# Tuning a nanobody against an eL8/eL30/eS12/Gadd45 domain protein

The target is a ribosomal protein eL8/eL30/eS12/Gadd45 domain-containing protein from Thermoactinomycetaceae. Its site is mostly helical, with hydrophobic side chains among charged and polar ones. The binder is a 112-residue nanobody. Every structure and binding change here comes from a computational model, with nothing measured.

Target sequence: MDKLYQLLGLAMRAGKVVTGEETVLQAIRGGRAHLVLISRDASPNAVKKMTDKCAYYRVPLVQAGTRVELGKAVGKESRVVLAVTDPGFSRTMRKLVQVTDGGDHIGESSRLRIRKTDEHDQQRGFDHPEAHGDQCQQSHERNG

Starting nanobody: EVQLVESGGGLVQAGGSLRLSCVASGIISEDAVMAWYRQPPGNERDWVATIHGGTTFYADSVKGRFTVSRDNAKNTLYLQMNSLEPEDTATYYCWDLESDIWGQGTLVTVSS

Numbering is sequential along each chain and follows no antibody scheme. At the start, the nanobody's framework residue Trp47 rests on target Leu10, Arg13 and Ala14. Among its binding loops, CDR1 reaches target Leu7 and Lys95, CDR2 covers the area around Phe89, and CDR3 meets the helix bearing Lys3, Gln6, Leu7 and Leu10. Each step modifies the best design so far.

## Step 1: D31K, T50D, F57S

Do these swaps raise, lower or preserve predicted binding?

Result: They lower it sharply, and the starting design stays.

In CDR1, Asp31 forms a salt bridge with target Lys95, which a lysine could repel. In CDR2, serine removes the ring lying against target Lys16, Asp86 and Phe89, while Asp50 brings charge near target Leu10. The variant cannot be placed reliably, and any of these could be responsible.

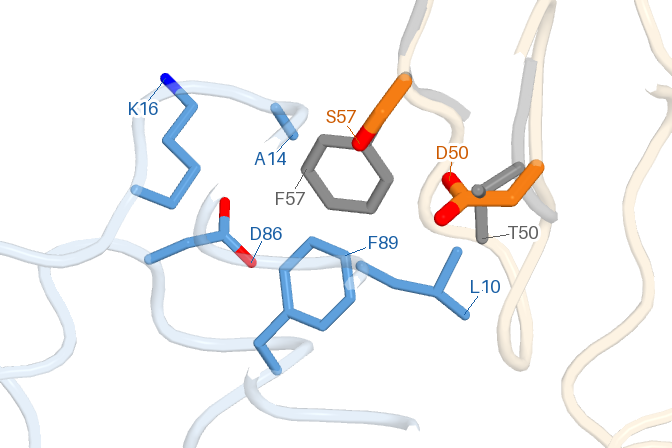
T50D and F57S overlaid on the earlier pose, with old side chains gray, new ones orange, and target residues including Leu10, Asp86 and Phe89 blue. Dashes in these pictures mark polar contacts in a single prediction; the description keeps to bonds found in a majority of the models.

## Step 2: F57M, W95F, D100Y

Is this variant's modelled binding stronger or weaker?

Result: Much weaker, so the swaps are dropped.

Methionine replaces the binder's Phe57 ring with a flexible chain. In CDR3, phenylalanine offers target Gln6 and Leu10 less surface than Trp95, and tyrosine replaces the aspartate hydrogen-bonded to Gln6. No dependable pose emerges.

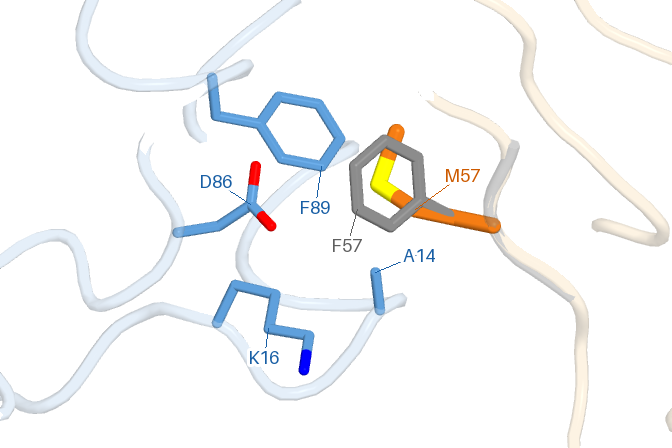
F57M overlaid on the earlier pose, near target Lys16, Asp86 and Phe89.

## Step 3: H52I

Would H52I be expected to raise or lower binding?

Result: Raise it, most likely. Ile52 carries forward.

In CDR2, His52 touches target Gly88 and Thr92 and hydrogen-bonds to the latter. Isoleucine gives these up to sit against target Phe89. Here, hydrophobic contact with that ring seems worth more than the hydrogen bond.

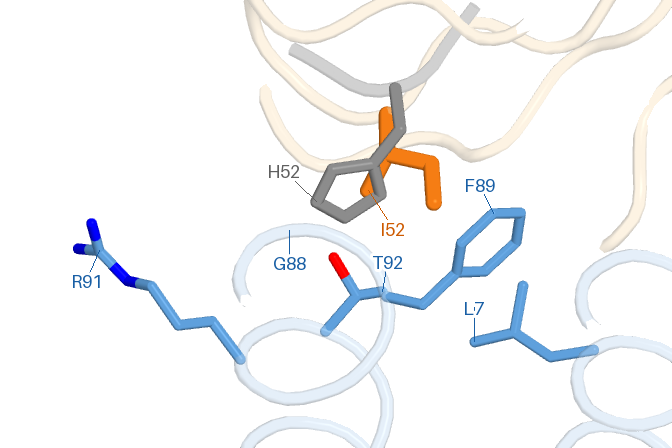
H52I beside target Gly88, Phe89 and Thr92.

## Step 4: D31E, L97E

What does this pair do to predicted binding?

Result: It lowers it greatly, and neither swap stays.

Glu31 keeps the charge that pairs with target Lys95, on a longer arm. Glu97 puts a charge where CDR3's leucine leans on target Lys3, close to hydrophobic Leu7. A nearby lysine apparently does not guarantee that an acid will fit, though the new contacts are uncertain and neither swap is isolated.

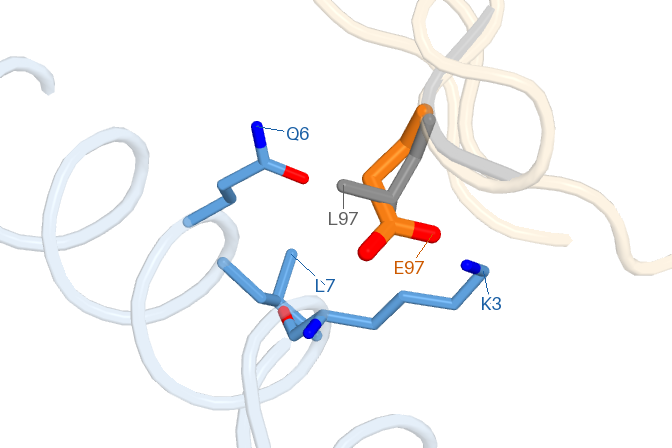
L97E overlaid on the earlier pose, near target Lys3, Gln6 and Leu7.

## Step 5: I52Q, W95N, D100T

Stronger or weaker: how is this variant predicted to bind?

Result: Far weaker, so it is set aside.

Polar amides replace both Ile52, against target Phe89, and Trp95, against target Gln6 and Leu10. The binder's Asp100 only grazes Gln6 beforehand. Lost hydrophobic surface is a plausible cause, but there is no trustworthy pose to check.

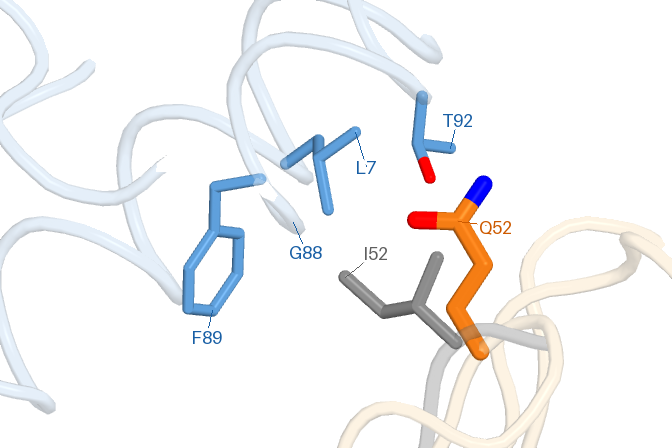
I52Q overlaid on the earlier pose, near target Gly88, Phe89 and Thr92.

## Step 6: T50I, L97I, E98S

Should we expect these swaps to raise or lower binding?

Result: Lower it, by a wide margin. All are discarded.

The binder's Thr50 brushes target Leu10, while Leu97 and the backbone of Glu98 meet target Lys3. The swaps look mild, yet the model finds no convincing placement. The old contacts do not explain so large a drop.

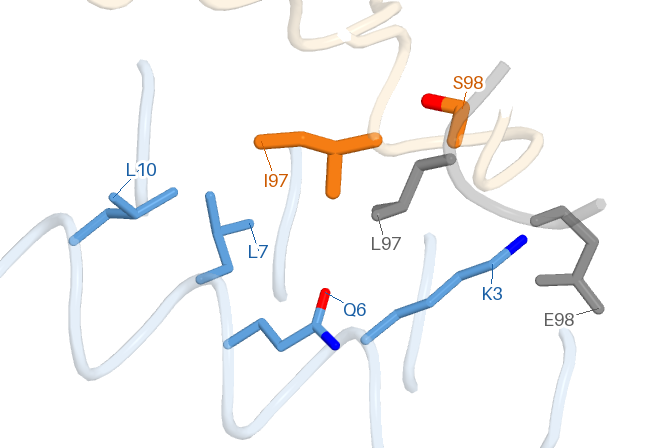
L97I and E98S beside target Lys3, Gln6 and Leu7.

## Step 7: I52G

Does I52G raise, lower or preserve computed binding?

Result: It lowers it steeply, so Ile52 stays.

Glycine removes the side chain touching target Phe89 and may also loosen CDR2. The pose becomes uncertain, suggesting that the interface depends heavily on this one position.

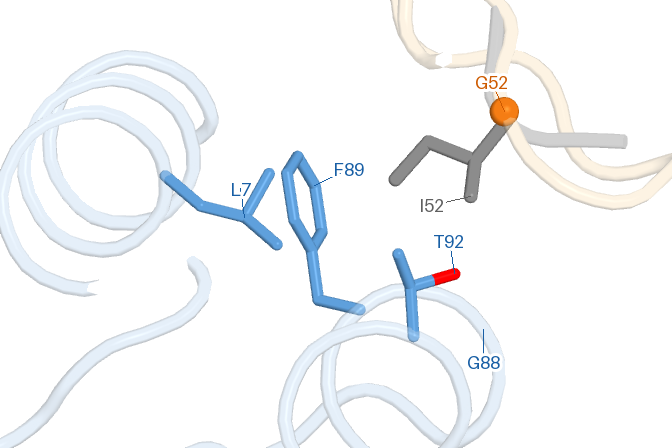
I52G overlaid on the earlier pose, near target Gly88 and Phe89.

## Step 8: T50D, F57I, E98G

Is predicted binding stronger or weaker with this trio?

Result: Much weaker, and nothing is kept.

The binder gains a charge near target Leu10 and loses the ring covering target Ala14, Asp86 and Phe89. Gly98 could still offer its backbone to target Lys3, but adds flexibility. With no reliable pose, these effects remain possibilities.

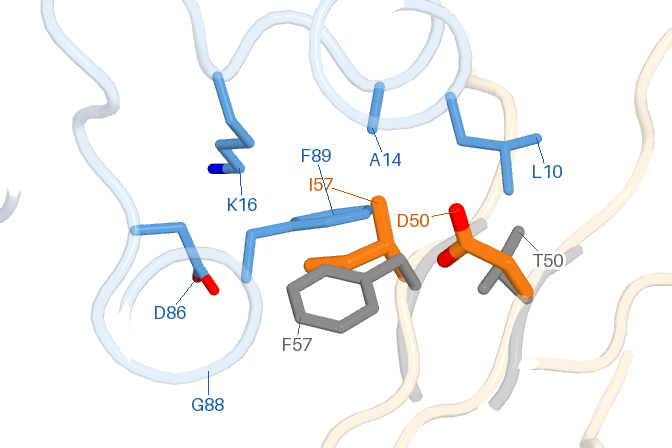
F57I and T50D overlaid on the earlier pose, near target Leu10, Ala14, Asp86 and Phe89.

## Step 9: F57D

Would F57D be expected to raise or lower binding?

Result: Lower it, and severely. Phe57 stays.

Aspartate cannot cover target Ala14 and Phe89 as the ring does, and it brings negative charge toward target Asp86. Lost packing and repulsion probably both contribute, although the model cannot settle on a placement.

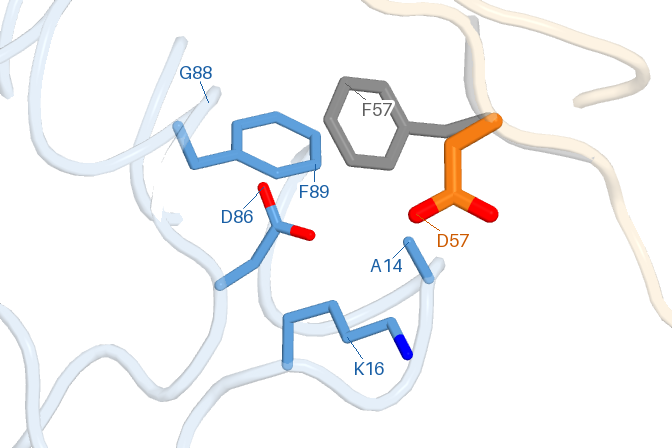
F57D overlaid on the earlier pose, near target Ala14, Asp86 and Phe89.

## Step 10: I52R, D100G

Do these swaps raise, lower or preserve modelled binding?

Result: They lower it and are dropped.

Arg52 forms a salt bridge with target Asp86 and lies along Gly88 and Phe89. Gly100 skims target Lys3 instead of Gln6. The nanobody shifts: its Leu97 gains target Leu96, but Trp47 loses target Ala14 and Phe57 loses Asp86. The new bridge may not repay the disturbed packing.

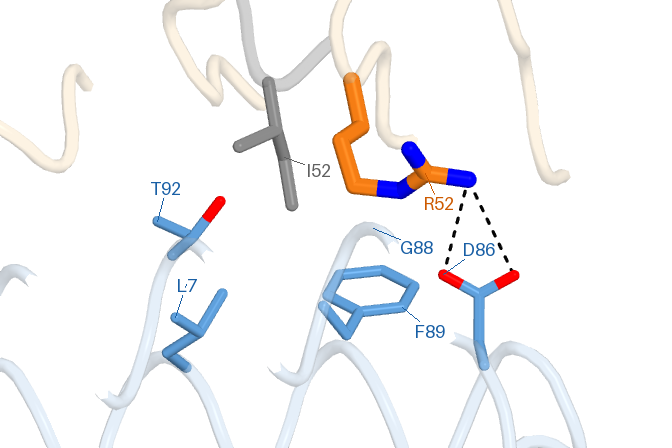
I52R beside target Asp86, Gly88 and Phe89.

## Step 11: I52R

With I52R alone, is predicted binding stronger or weaker?

Result: Weaker, so Ile52 remains.

Arginine is thus unfavorable even without D100G, and this time the pose is uncertain. A long, charged side chain seems to suit target Phe89 less well than isoleucine does.

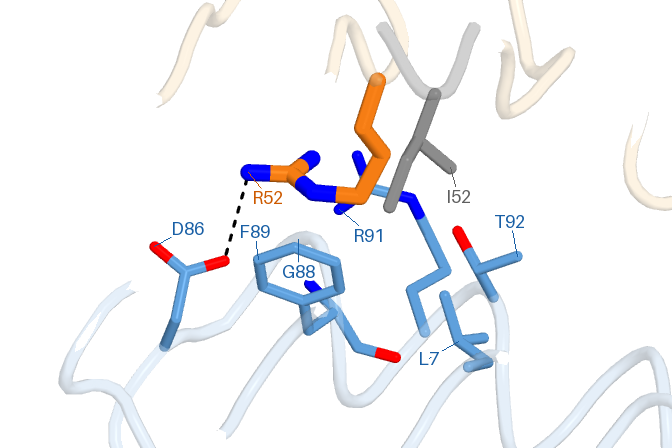
I52R with target Asp86, Phe89 and Arg91.

## Step 12: F57Y, E98Y

Against the best design so far, is this pair expected to raise or lower binding?

Result: Raise it, by a lot. Both tyrosines carry forward.

Tyr57 keeps the ring's contacts with target Ala14, Asp86 and Phe89, adds Lys16, and hydrogen-bonds to Asp86. Tyr98 retains the backbone hydrogen bond to target Lys3 and reaches target Leu96. A ring tipped with a hydroxyl plausibly suits this mix of hydrophobic and charged surface, though neither swap can be credited alone.

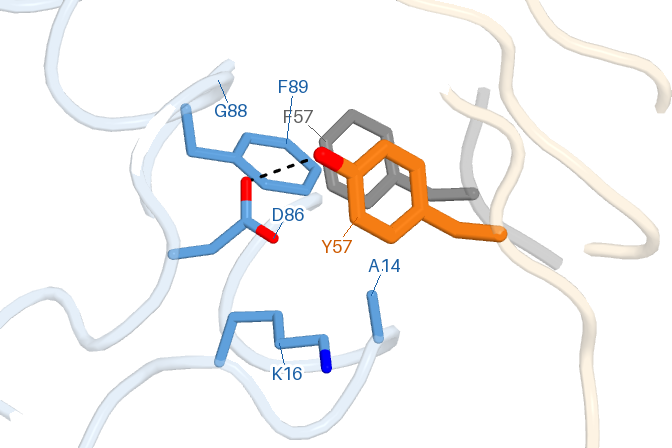
F57Y beside target Ala14, Lys16, Asp86 and Phe89.

## Step 13: T50Y, I52H

What happens to computed binding with these CDR2 swaps?

Result: It falls sharply, and both are discarded.

Thr50 makes only glancing contact with target Leu10, but that need not mean there is room for tyrosine. Histidine also undoes step 3, removing the isoleucine on target Phe89. No clear pose shows whether crowding occurs.

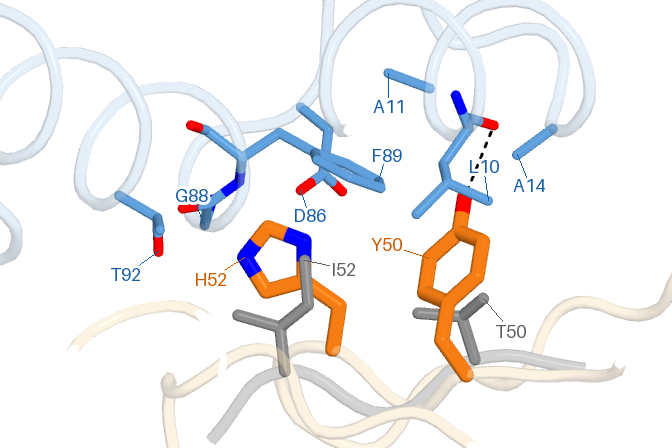
I52H and T50Y beside target Leu10, Ala14 and Phe89.

## Step 14: I52P

Is the I52P variant's predicted binding stronger or weaker?

Result: Far weaker, so the swap is not kept.

Proline still touches target Phe89. Elsewhere, the binder's Val33 gains target Thr92, while Asp100 loses a hydrogen bond to target Gln6. Proline's constrained backbone may alter how the loops sit, but these modest contact changes do not explain the size of the drop.

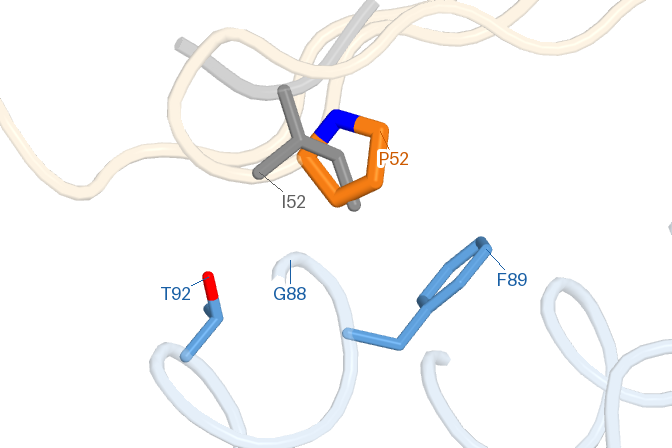
I52P beside target Gly88, Phe89 and Thr92.

## Step 15: V33I, L97F, S99R

Would these swaps be expected to raise or lower binding?

Result: Lower it, most likely. None carries forward.

CDR1's residue 33 moves from target Leu7 to Thr92. Phe97 touches target Lys3, Leu7 and Leu96 and makes a backbone hydrogen bond to Lys3, while binder residue 99 still has no steady partner. The nanobody shifts, breaking the hydrogen bonds from its Tyr98 to Lys3 and its Asp100 to target Gln6. Added bulk may be displacing CDR3.

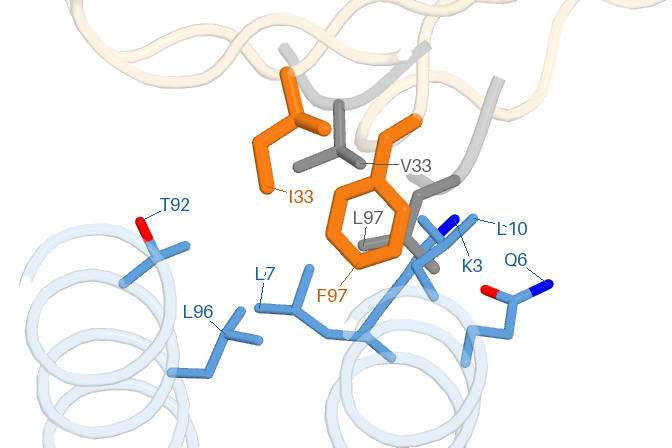
L97F and V33I beside target Lys3, Leu7, Thr92 and Leu96.

## Step 16: I52P, T55N, L97A

Does this combination raise, lower or preserve predicted binding?

Result: It raises it, and all three swaps are kept.

Pro52 rests on target Gly88 and Phe89. Also in CDR2, Asn55 hydrogen-bonds to target Asp86, where threonine had no lasting contact. Ala97 keeps target Leu7 but releases Lys3 and Gln6.

Elsewhere, the binder's Asp31 switches its salt bridge from target Lys95 to Arg91, Val33 gains target Phe89, Tyr98 gains target Lys95, and Asp100 loses its bond to target Gln6. Since proline alone fares badly, one or both companions apparently compensate, perhaps through the new hydrogen bond or by giving the loops room to settle.

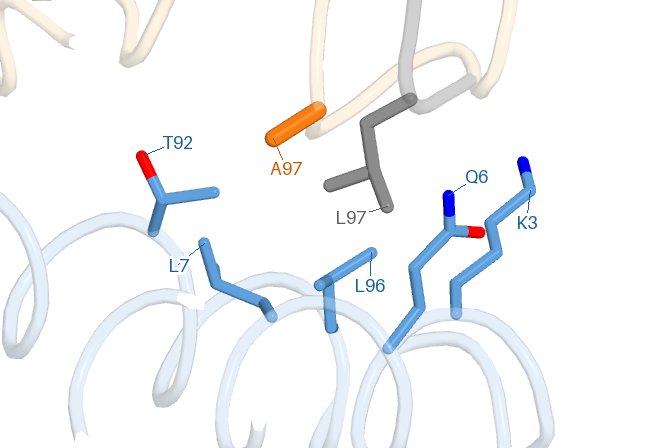
L97A beside target Lys3, Gln6 and Leu7.

## Step 17: P52H, Y98E

Is modelled binding stronger or weaker with this pair?

Result: Much weaker, so Pro52 and Tyr98 stay.

Both swaps restore starting residues. Histidine replaces the proline on target Gly88 and Phe89, and glutamate replaces a ring spread across target Lys95, Leu96 and Val99. Lost hydrophobic packing is a likely cause, though the variant has no dependable pose.

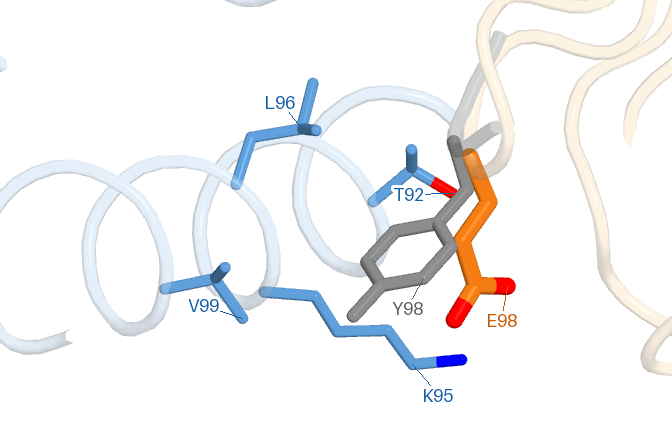
Y98E overlaid on the earlier pose, near target Lys95, Leu96 and Val99.

## The resulting design: H52P, T55N, F57Y, L97A, E98Y

The overall best comes from step 16. Its interface is modelled with confidence, and its predicted binding is far better than the starting nanobody's.

Final sequence: EVQLVESGGGLVQAGGSLRLSCVASGIISEDAVMAWYRQPPGNERDWVATIPGGNTYYADSVKGRFTVSRDNAKNTLYLQMNSLEPEDTATYYCWDAYSDIWGQGTLVTVSS

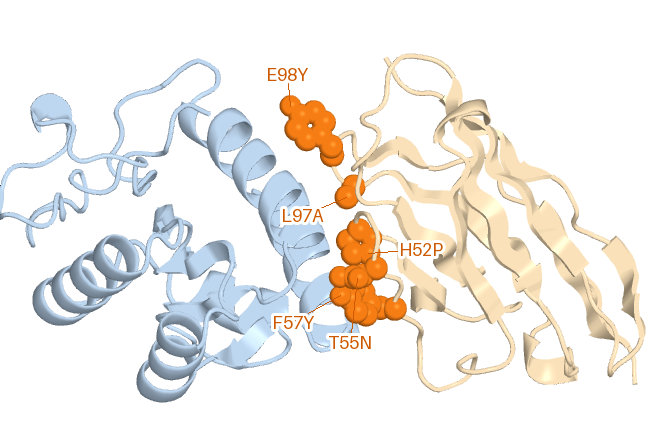
The final complex, with the target pale blue, the nanobody pale orange and side chains that differ from the start as orange spheres.

## What this target wants from a binder

The predictions favor aromatic side chains over the site's hydrophobic patches. The binder's Trp47 and Trp95 flank target Leu10, Tyr57 covers target Ala14 and Phe89, and Tyr98 lies on target Leu96 and Val99. Trp47 is never swapped, so its role is inferred from contacts alone.

Polar partners complete the modelled interface. Target Asp86 takes hydrogen bonds from the binder's Asn55 and Tyr57, target Arg91 and Arg13 pair with the binder's Asp31 and Asp46 respectively, and target Lys3 bonds to the CDR3 backbone.

Binder position 52 does best with a compact nonpolar side chain against target Phe89: isoleucine, or proline when accompanied by Asn55 and a small Ala97.

The predictions disfavor glycine, arginine or an unaccompanied proline at binder position 52, and aspartate at 57. Every variant that removes the ring at 57, or replaces Thr50 or Trp95, also fares far worse, though most of that evidence comes from combined swaps. Be wary, too, of larger side chains that gain a contact while pulling their neighbors off the target.